# An antibody Fv at the surface of acylphosphatase

The starting design is an antibody Fv that sits across a loop and the neighboring helices of a bacterial acylphosphatase. All structures and binding effects described here are predicted by computation, and none is measured.

Target sequence: MTDVHHETIIFSGHVQGVGFRYSTLQIAKEFEVAGFVRNLPDGRVHVEVEGRADEIEAFVAMIHERMHGLVRKTERSSDRRPRQFTGFMIR

Starting design: VH: EVQLVESGAEVKKPGSSVKVSCKASGYTFSDYFMHWVRQAPGQGLEWMGGIIIGLGRAYYAQKFQGRVTITADESTSTAYMELSSLRSEDTAVYYCARNGENPDVKFDVWGQGTTVTVSS VL: QSALTQPASVSGSLGQSVTISCTGTSSDVGGHLLVSWYQQHPGKAPNLMIYEDKRASGVSNRFSGSKSGNTASLTISGLQAEDEADYYCSSIVDIGNFVFGGGTKLTVL

Modelled complex:
């Protein structure tokens, strides 16, 4: 049973009402990652993502690039655990 | 009560510019994305662009890039749309609309519309 | 040309149900895109009816939204005369960029 790298990521800024979830899903299709993106009631965006650590890093970097200054703060925490997601989706 | 009130009707000549205002009240103006949507007589709704008020960052539909300028004044809670090099095809009703909280596409409050007529 | 395609018109009789479709020109619309629906009576500003899978405040439960594949749908049950209007779908096509469908005229017979 093989553990994968997993991250919980919280994005703050002008991140709701701008197509952030849609764009994150499109970006996720370019990388070997699985998980979800959702809007939080407090105006933040929540991502759960699994995959190889280099794929997750590239995925997050692309989000920052494509969101171009909409993200004021990014909070990340990571662990290794058995795979829990199949595909990437909007919740 | 959340409200968007637009400036009055305009009659313009081809080649000139028009600037429509949209005054917001009843909410924190700087927290929202303000959009401009037009509708020519007998035609559908056409998104022109919008502005993230708190950042002063505008986005434009490809069709209007270079002719439209969208701005906002936080001190008066007013957004503006200026369309230059007017043609007869720009005759339309111009709406401002607020994108609501939380979901990505939720134009929940609309201005009453500003009629712009372009004629020679 | 719009990235969202709607039929130009639909019709139904009082008390029946109708469905208005909104189909993306790419594979990403219905299954992945966030869609909202607007009703517009002649001479009036558009009015938000449905956003994603939820009804806007004050909107009758006769209106519902759904998605399947690349198509979003607005269903109006128990048609009433007041439902006669133009209907538009809207979605995002890139960060900060929005689009409307071409609109559908609903006639109540």

The prefixes H: and L: mark the binder's heavy and light chains, and unprefixed residues belong to the target. Numbering is sequential along each chain, not by an antibody scheme.

The target loop from His14 to Gly19 lies at the center of the site. H:Phe33, H:Ile52, H:Leu55, L:Ile92 and L:Ile95 surround it with nonpolar side chains, while H:Asn99, H:Asp104 and L:Gly96 hydrogen-bond to its backbone. Nearby, Arg21 forms salt bridges with H:Asp104 and L:Glu52, and H:Arg57 reaches His68.

## 1. L:Asp94Tyr/L:Gly96Asp

In CDR-L3, L:Asp94 grazes Val18 and Tyr22, and L:Gly96 shares a backbone hydrogen bond with Val18. The predicted verdict on this variant is a roughly equivalent binder, so the starting design stays.

The tyrosine lies against Arg66 and Met67 and bonds to the Arg66 backbone, while the new aspartate finds no lasting partner. Gain and loss may cancel.

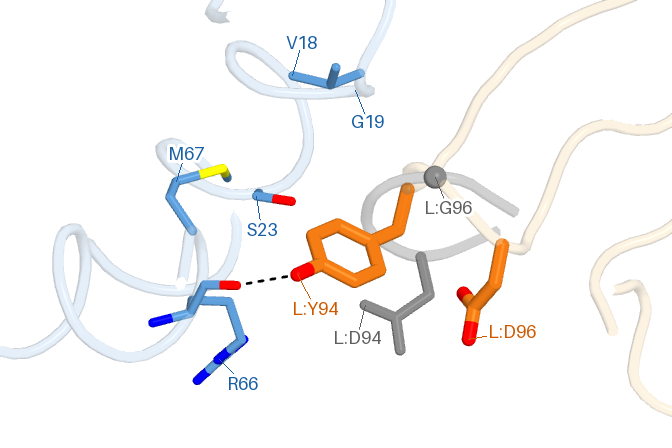
L:Asp94Tyr/L:Gly96Asp near Val18, Arg66 and Met67, with old side chains gray, new ones orange and target residues blue. Dashes in these pictures mark polar contacts in a single prediction; the description keeps to bonds found in a majority of the models.

## 2. H:Asn102Asp

H:Asn102 in CDR-H3 lightly touches Gln16, Asn39, Leu40 and Pro41. With aspartate here, the binder is predicted to grip the target about the same, and the replacement is not kept.

A backbone hydrogen bond to Gln16 appears but seems to add little.

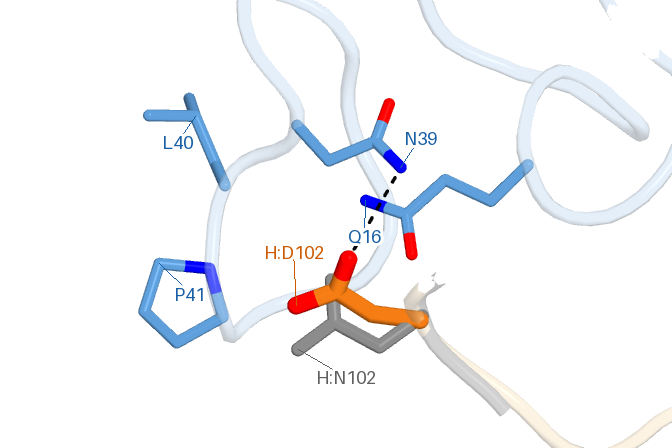
H:Asn102Asp beside Gln16, Asn39, Leu40 and Pro41.

## 3. H:Pro103Gly/L:Gly96Phe

H:Pro103 in CDR-H3 skims Gly17, Arg21 and Asn39, while L:Gly96 holds Val18 through the backbone alone. In the model, this form performs better than the starting design and becomes the best design so far.

The phenylalanine keeps the backbone bond and rests its side chain on Val18. The glycine makes only light contacts. H:Phe33 gains Gly17, while H:Ile52 and L:Ile95 release Val18. Aromatic cover for the valine plausibly helps, though a more flexible CDR-H3 may also contribute.

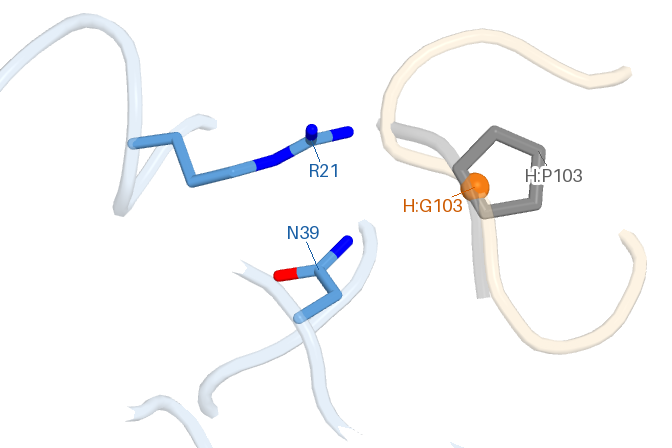
H:Pro103Gly beside Arg21 and Asn39.

## 4. H:Ile52Leu/H:Arg57Glu

In CDR-H2, H:Ile52 leans on His14 and H:Arg57 hydrogen-bonds to the His68 backbone. As a result of these replacements, predicted affinity is lost, and both are dropped.

Leucine still meets His14, but glutamate has no stable contact, and H:Phe33 loses Gly17 and Val18. A carboxylate cannot donate arginine's hydrogen bond, which may explain part of the loss.

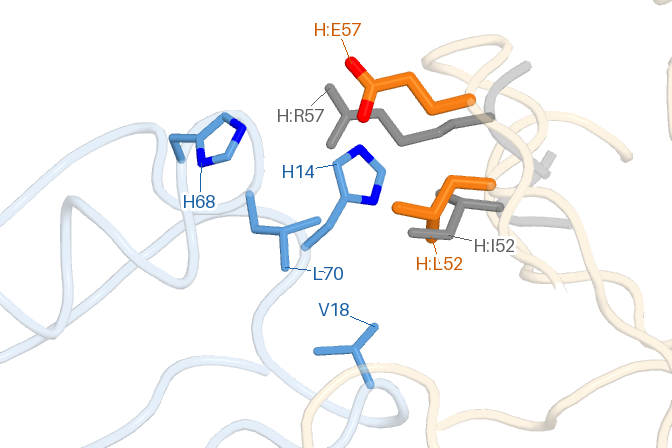
H:Ile52Leu/H:Arg57Glu with His14, Val18, His68 and Leu70.

## 5. H:Ile52Ser/L:Asp94Leu

H:Ile52 sits against His14, and L:Asp94 only brushes Val18 and Tyr22. Given serine and leucine, the binder is expected to bind far worse, so neither is kept.

Serine scarcely reaches His14, leucine merely grazes Tyr22 and Ser23, and H:Phe33 loses Gly17. Reduced nonpolar cover for His14 is a likely cost, but the round does not separate the replacements.

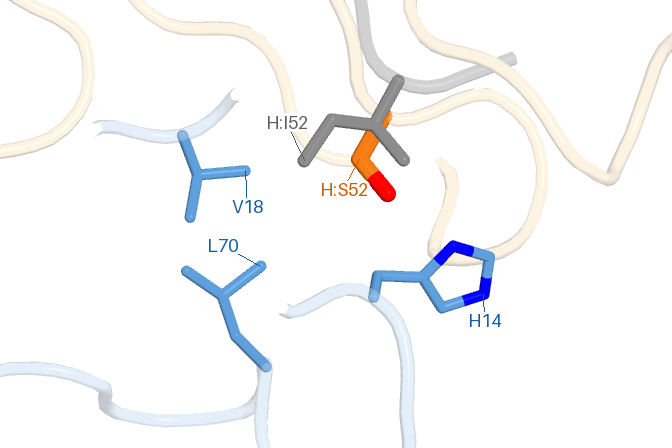
H:Ile52Ser with His14, Val18 and Leu70.

## 6. H:Ile52Tyr/L:Ile95Val

H:Ile52 contacts His14, while L:Ile95 in CDR-L3 contacts Met67. The computed verdict is a greatly impaired binder, and the pair is discarded.

Tyrosine stays against His14 and adds a hydrogen bond to it. Valine meets Arg66 instead of Met67, and H:Phe33 again loses Gly17. The bulky ring may disturb the fit, or the shorter valine may give up useful hydrophobic contact.

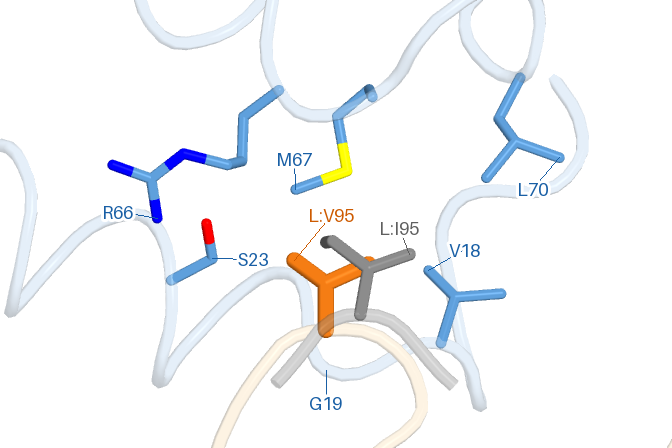
L:Ile95Val near Val18, Arg66, Met67 and Leu70.

## 7. H:Asp104Asn

H:Asp104 in CDR-H3 forms a salt bridge with Arg21 and hydrogen-bonds to Asn39 and the Gly17 backbone. With asparagine, the modelled grip is worse, so aspartate stays.

All these interactions fade to glancing contacts. Because asparagine is nearly the same size, the negative charge is probably what matters.

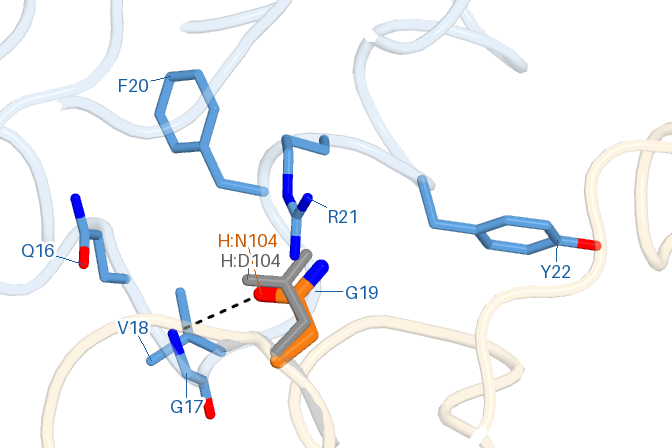
H:Asp104Asn beside the target stretch from Gln16 to Tyr22.

## 8. H:Arg57His/H:Asp104Leu

H:Arg57 bonds to the His68 backbone, and H:Asp104 links Gly17, Arg21 and Asn39. This form is predicted to perform far worse than the best design so far and is set aside.

Histidine holds no steady contact, and leucine only skims Asn39. L:Ile95 gains Val18 and L:Phe96 gains Leu70, but these nonpolar contacts apparently cannot replace the polar anchors.

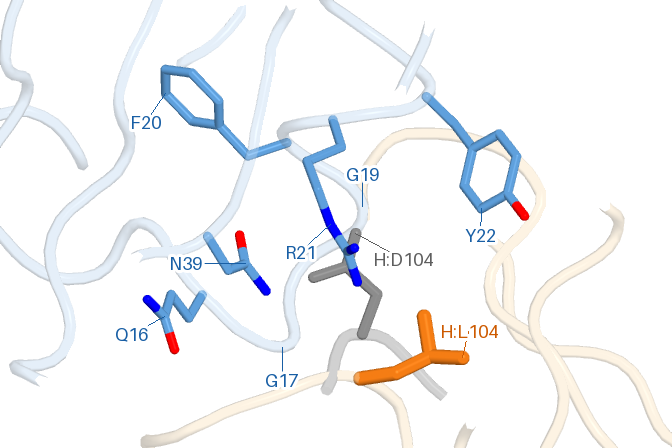
H:Asp104Leu near Gly17, Arg21 and Asn39.

## 9. H:Tyr59Val/L:Asp28Lys

H:Tyr59 in CDR-H2 brushes Leu70, while L:Asp28 in CDR-L1 has no steady partner. With these replacements, computed affinity falls, and neither is carried forward.

Valine loses touch with the target, although lysine makes a backbone hydrogen bond to Tyr22, L:Leu34 gains Tyr22 and H:Asp104 gains Gly19. The contacts do not readily explain the decline.

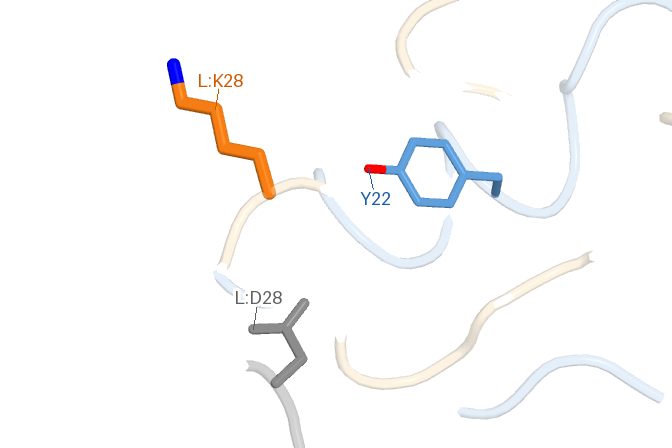
L:Asp28Lys beside Tyr22, with the old binder laid onto the new pose.

## 10. H:Tyr59Leu/H:Asn102Tyr

Both original residues touch lightly, H:Tyr59 at Leu70 and H:Asn102 around Gln16 and Asn39 to Pro41. Given this pair, the binder is expected to bind worse, so the originals remain.

The new tyrosine settles against Leu40 and Pro41 and bonds to the Pro41 backbone, while leucine makes no lasting contact. As in round 9, a decline accompanies removal of H:Tyr59, hinting that its ring supports the binding surface.

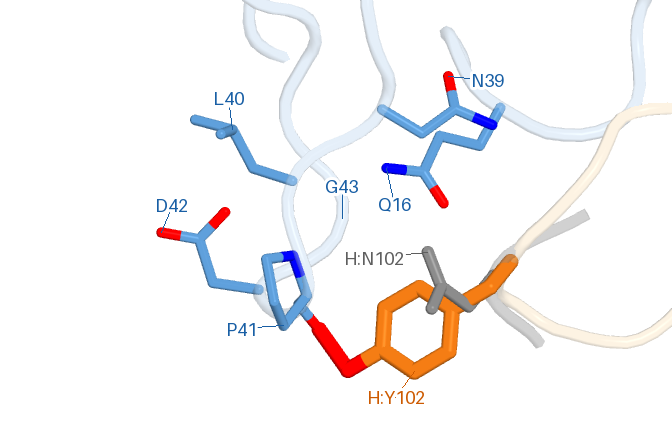
H:Asn102Tyr with Gln16 and the stretch from Asn39 to Gly43.

## 11. L:Leu34Ile/L:Ile92Val

L:Leu34 in CDR-L1 rests on Arg21 and Ile90, and L:Ile92 in CDR-L3 on Val18, Gly19 and Tyr22. The predicted verdict is an improved binder, and both replacements join the best design so far.

Isoleucine keeps the same partners, while valine retains only Gly19. The contacts do not explain the gain, though the reshaped side chains may relieve crowding.

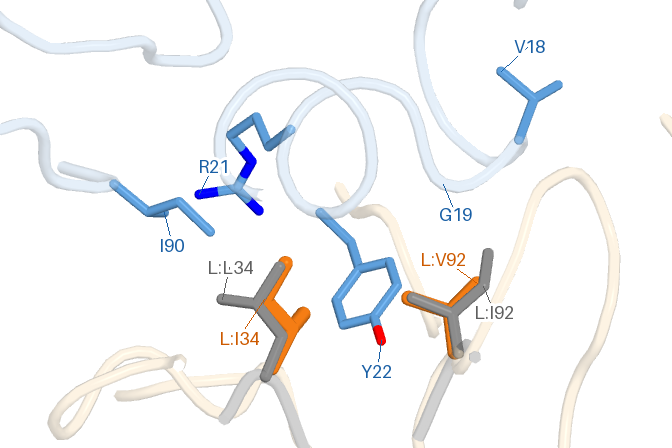
L:Leu34Ile/L:Ile92Val with Val18, Gly19, Arg21, Tyr22 and Ile90.

## 12. L:Asp94Tyr/L:Phe96Leu

L:Asp94 grazes Val18, Gly19 and Tyr22, while L:Phe96 holds Val18 by both backbone and side chain. With these replacements, the modelled grip is far worse, and they are dropped.

Leucine preserves both kinds of Val18 contact, but tyrosine only skims the target, without the Arg66 bond of round 1. H:Asp104 loses its Gly17 bond and L:Ile34 loses Arg21, suggesting a disturbance that spreads beyond CDR-L3.

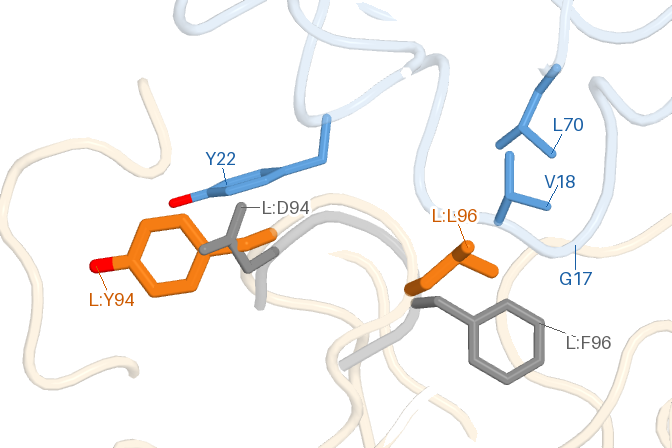
L:Asp94Tyr/L:Phe96Leu with Gly17, Val18, Tyr22 and Leu70.

## 13. L:Glu52Asp

L:Glu52 in CDR-L2 forms a salt bridge with Arg21. The aspartate form is predicted to perform worse than the best design so far, so glutamate stays.

The bridge survives, and CDR-H3 even gains hydrogen bonds to Gln16, Gly17 and Gly43. These contacts leave the loss unexplained, though the shorter acid may reach Arg21 with poorer geometry.

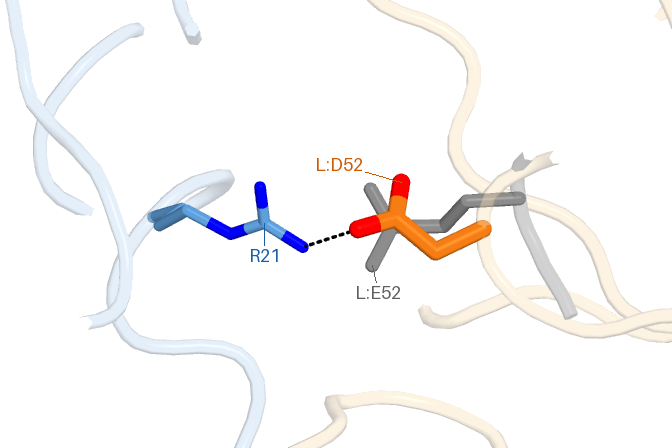
L:Glu52Asp beside Arg21.

## 14. L:Phe96Leu

L:Phe96, which covers Val18 and bonds to its backbone, is now replaced alone. As a result, predicted affinity is lost, and phenylalanine is retained.

Leucine keeps both interactions, while H:Phe33 loses His14 and H:Arg57 gains Leu70. The broad ring probably fills this space better. The larger loss in round 12 suggests that L:Asp94Tyr adds a penalty there.

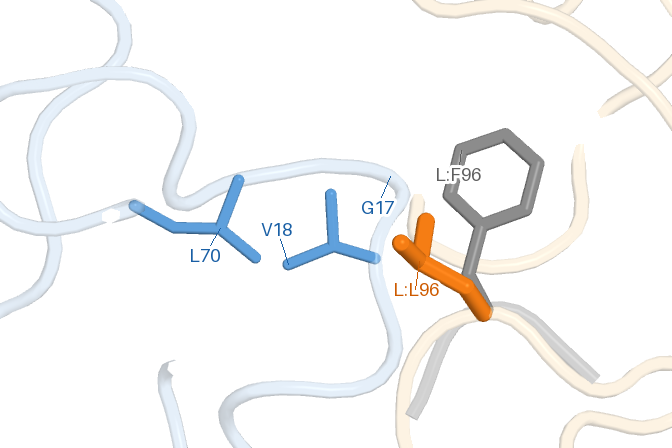
L:Phe96Leu with Gly17, Val18 and Leu70.

## 15. L:Asp94Gly

L:Asp94 makes only glancing contact with Val18, Gly19 and Tyr22. Given glycine, the binder is expected to bind better, and this becomes the best design so far.

Glycine brushes the same residues and Ser23, so no firm new contact accounts for the gain. It may let CDR-L3 relax, or remove an unpaired charge without adding the bulk of leucine or tyrosine.

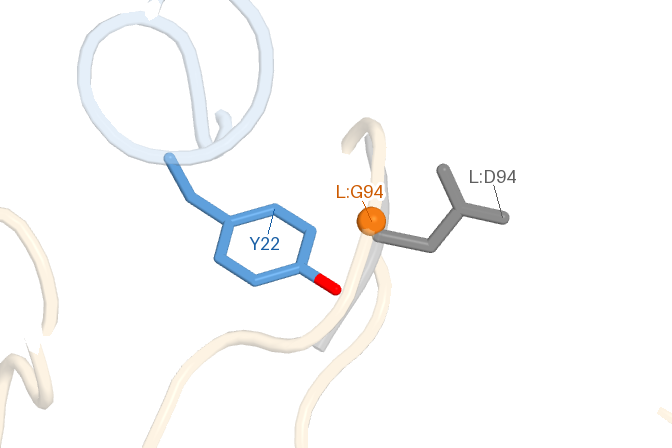
L:Asp94Gly beside Tyr22.

## 16. H:Asp104Tyr

H:Asp104 still pairs with Arg21 and bonds to Gly17 and Asn39. The computed verdict on tyrosine is a severely impaired binder, so aspartate remains.

The ring only grazes those partners, while H:Phe33 loses His14 and H:Asn102 loses Pro41. Added bulk probably compounds the loss of charge.

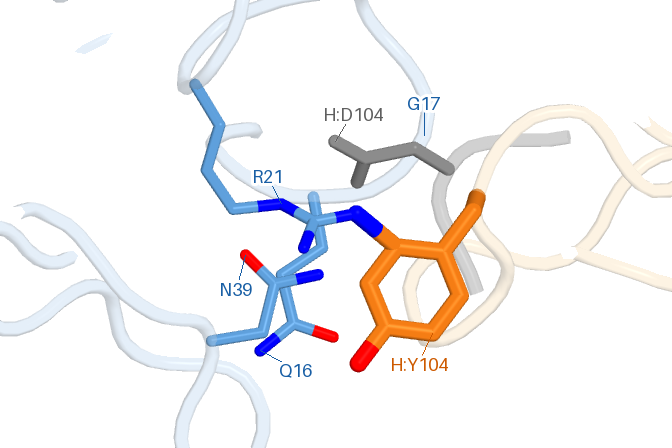
H:Asp104Tyr with Gln16, Gly17, Arg21 and Asn39.

## The final design and what the target favors

The best design overall comes from round 15 and carries H:Pro103Gly/L:Leu34Ile/L:Ile92Val/L:Asp94Gly/L:Gly96Phe. It is predicted to bind far better than the start, with a confidently modelled interface.

Final design: VH: EVQLVESGAEVKKPGSSVKVSCKASGYTFSDYFMHWVRQAPGQGLEWMGGIIIGLGRAYYAQKFQGRVTITADESTSTAYMELSSLRSEDTAVYYCARNGENGDVKFDVWGQGTTVTVSS VL: QSALTQPASVSGSLGQSVTISCTGTSSDVGGHLIVSWYQQHPGKAPNLMIYEDKRASGVSNRFSGSKSGNTASLTISGLQAEDEADYYCSSVVGIFNFVFGGGTKLTVL

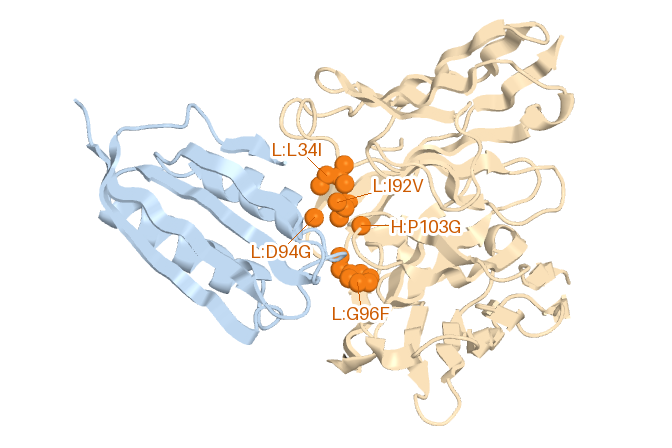
The final complex, with the target pale blue, the binder pale orange and side chains that differ from the start as orange spheres.

The predictions favor acids of particular lengths around Arg21: aspartate at H:104, which also bonds to Gly17 and Asn39, and glutamate at L:52. They favor phenylalanine at L:96 over Val18, with glycine nearby at L:94.

Evidence from paired replacements is less specific. It supports isoleucine at H:52 against His14 and at L:95 against Met67, arginine at H:57 for the His68 backbone, and tyrosine at H:59, along with H:Gly103, L:Ile34 and L:Val92.

The models disfavor neutral or bulky residues at H:104, a shorter acid at L:52 and leucine in place of the ring at L:96. Extra hydrogen bonds alone are a poor guide to predicted affinity here. What fares best is a close, largely nonpolar fit around the loop from His14 to Gly19, with the charge pairing at Arg21 intact.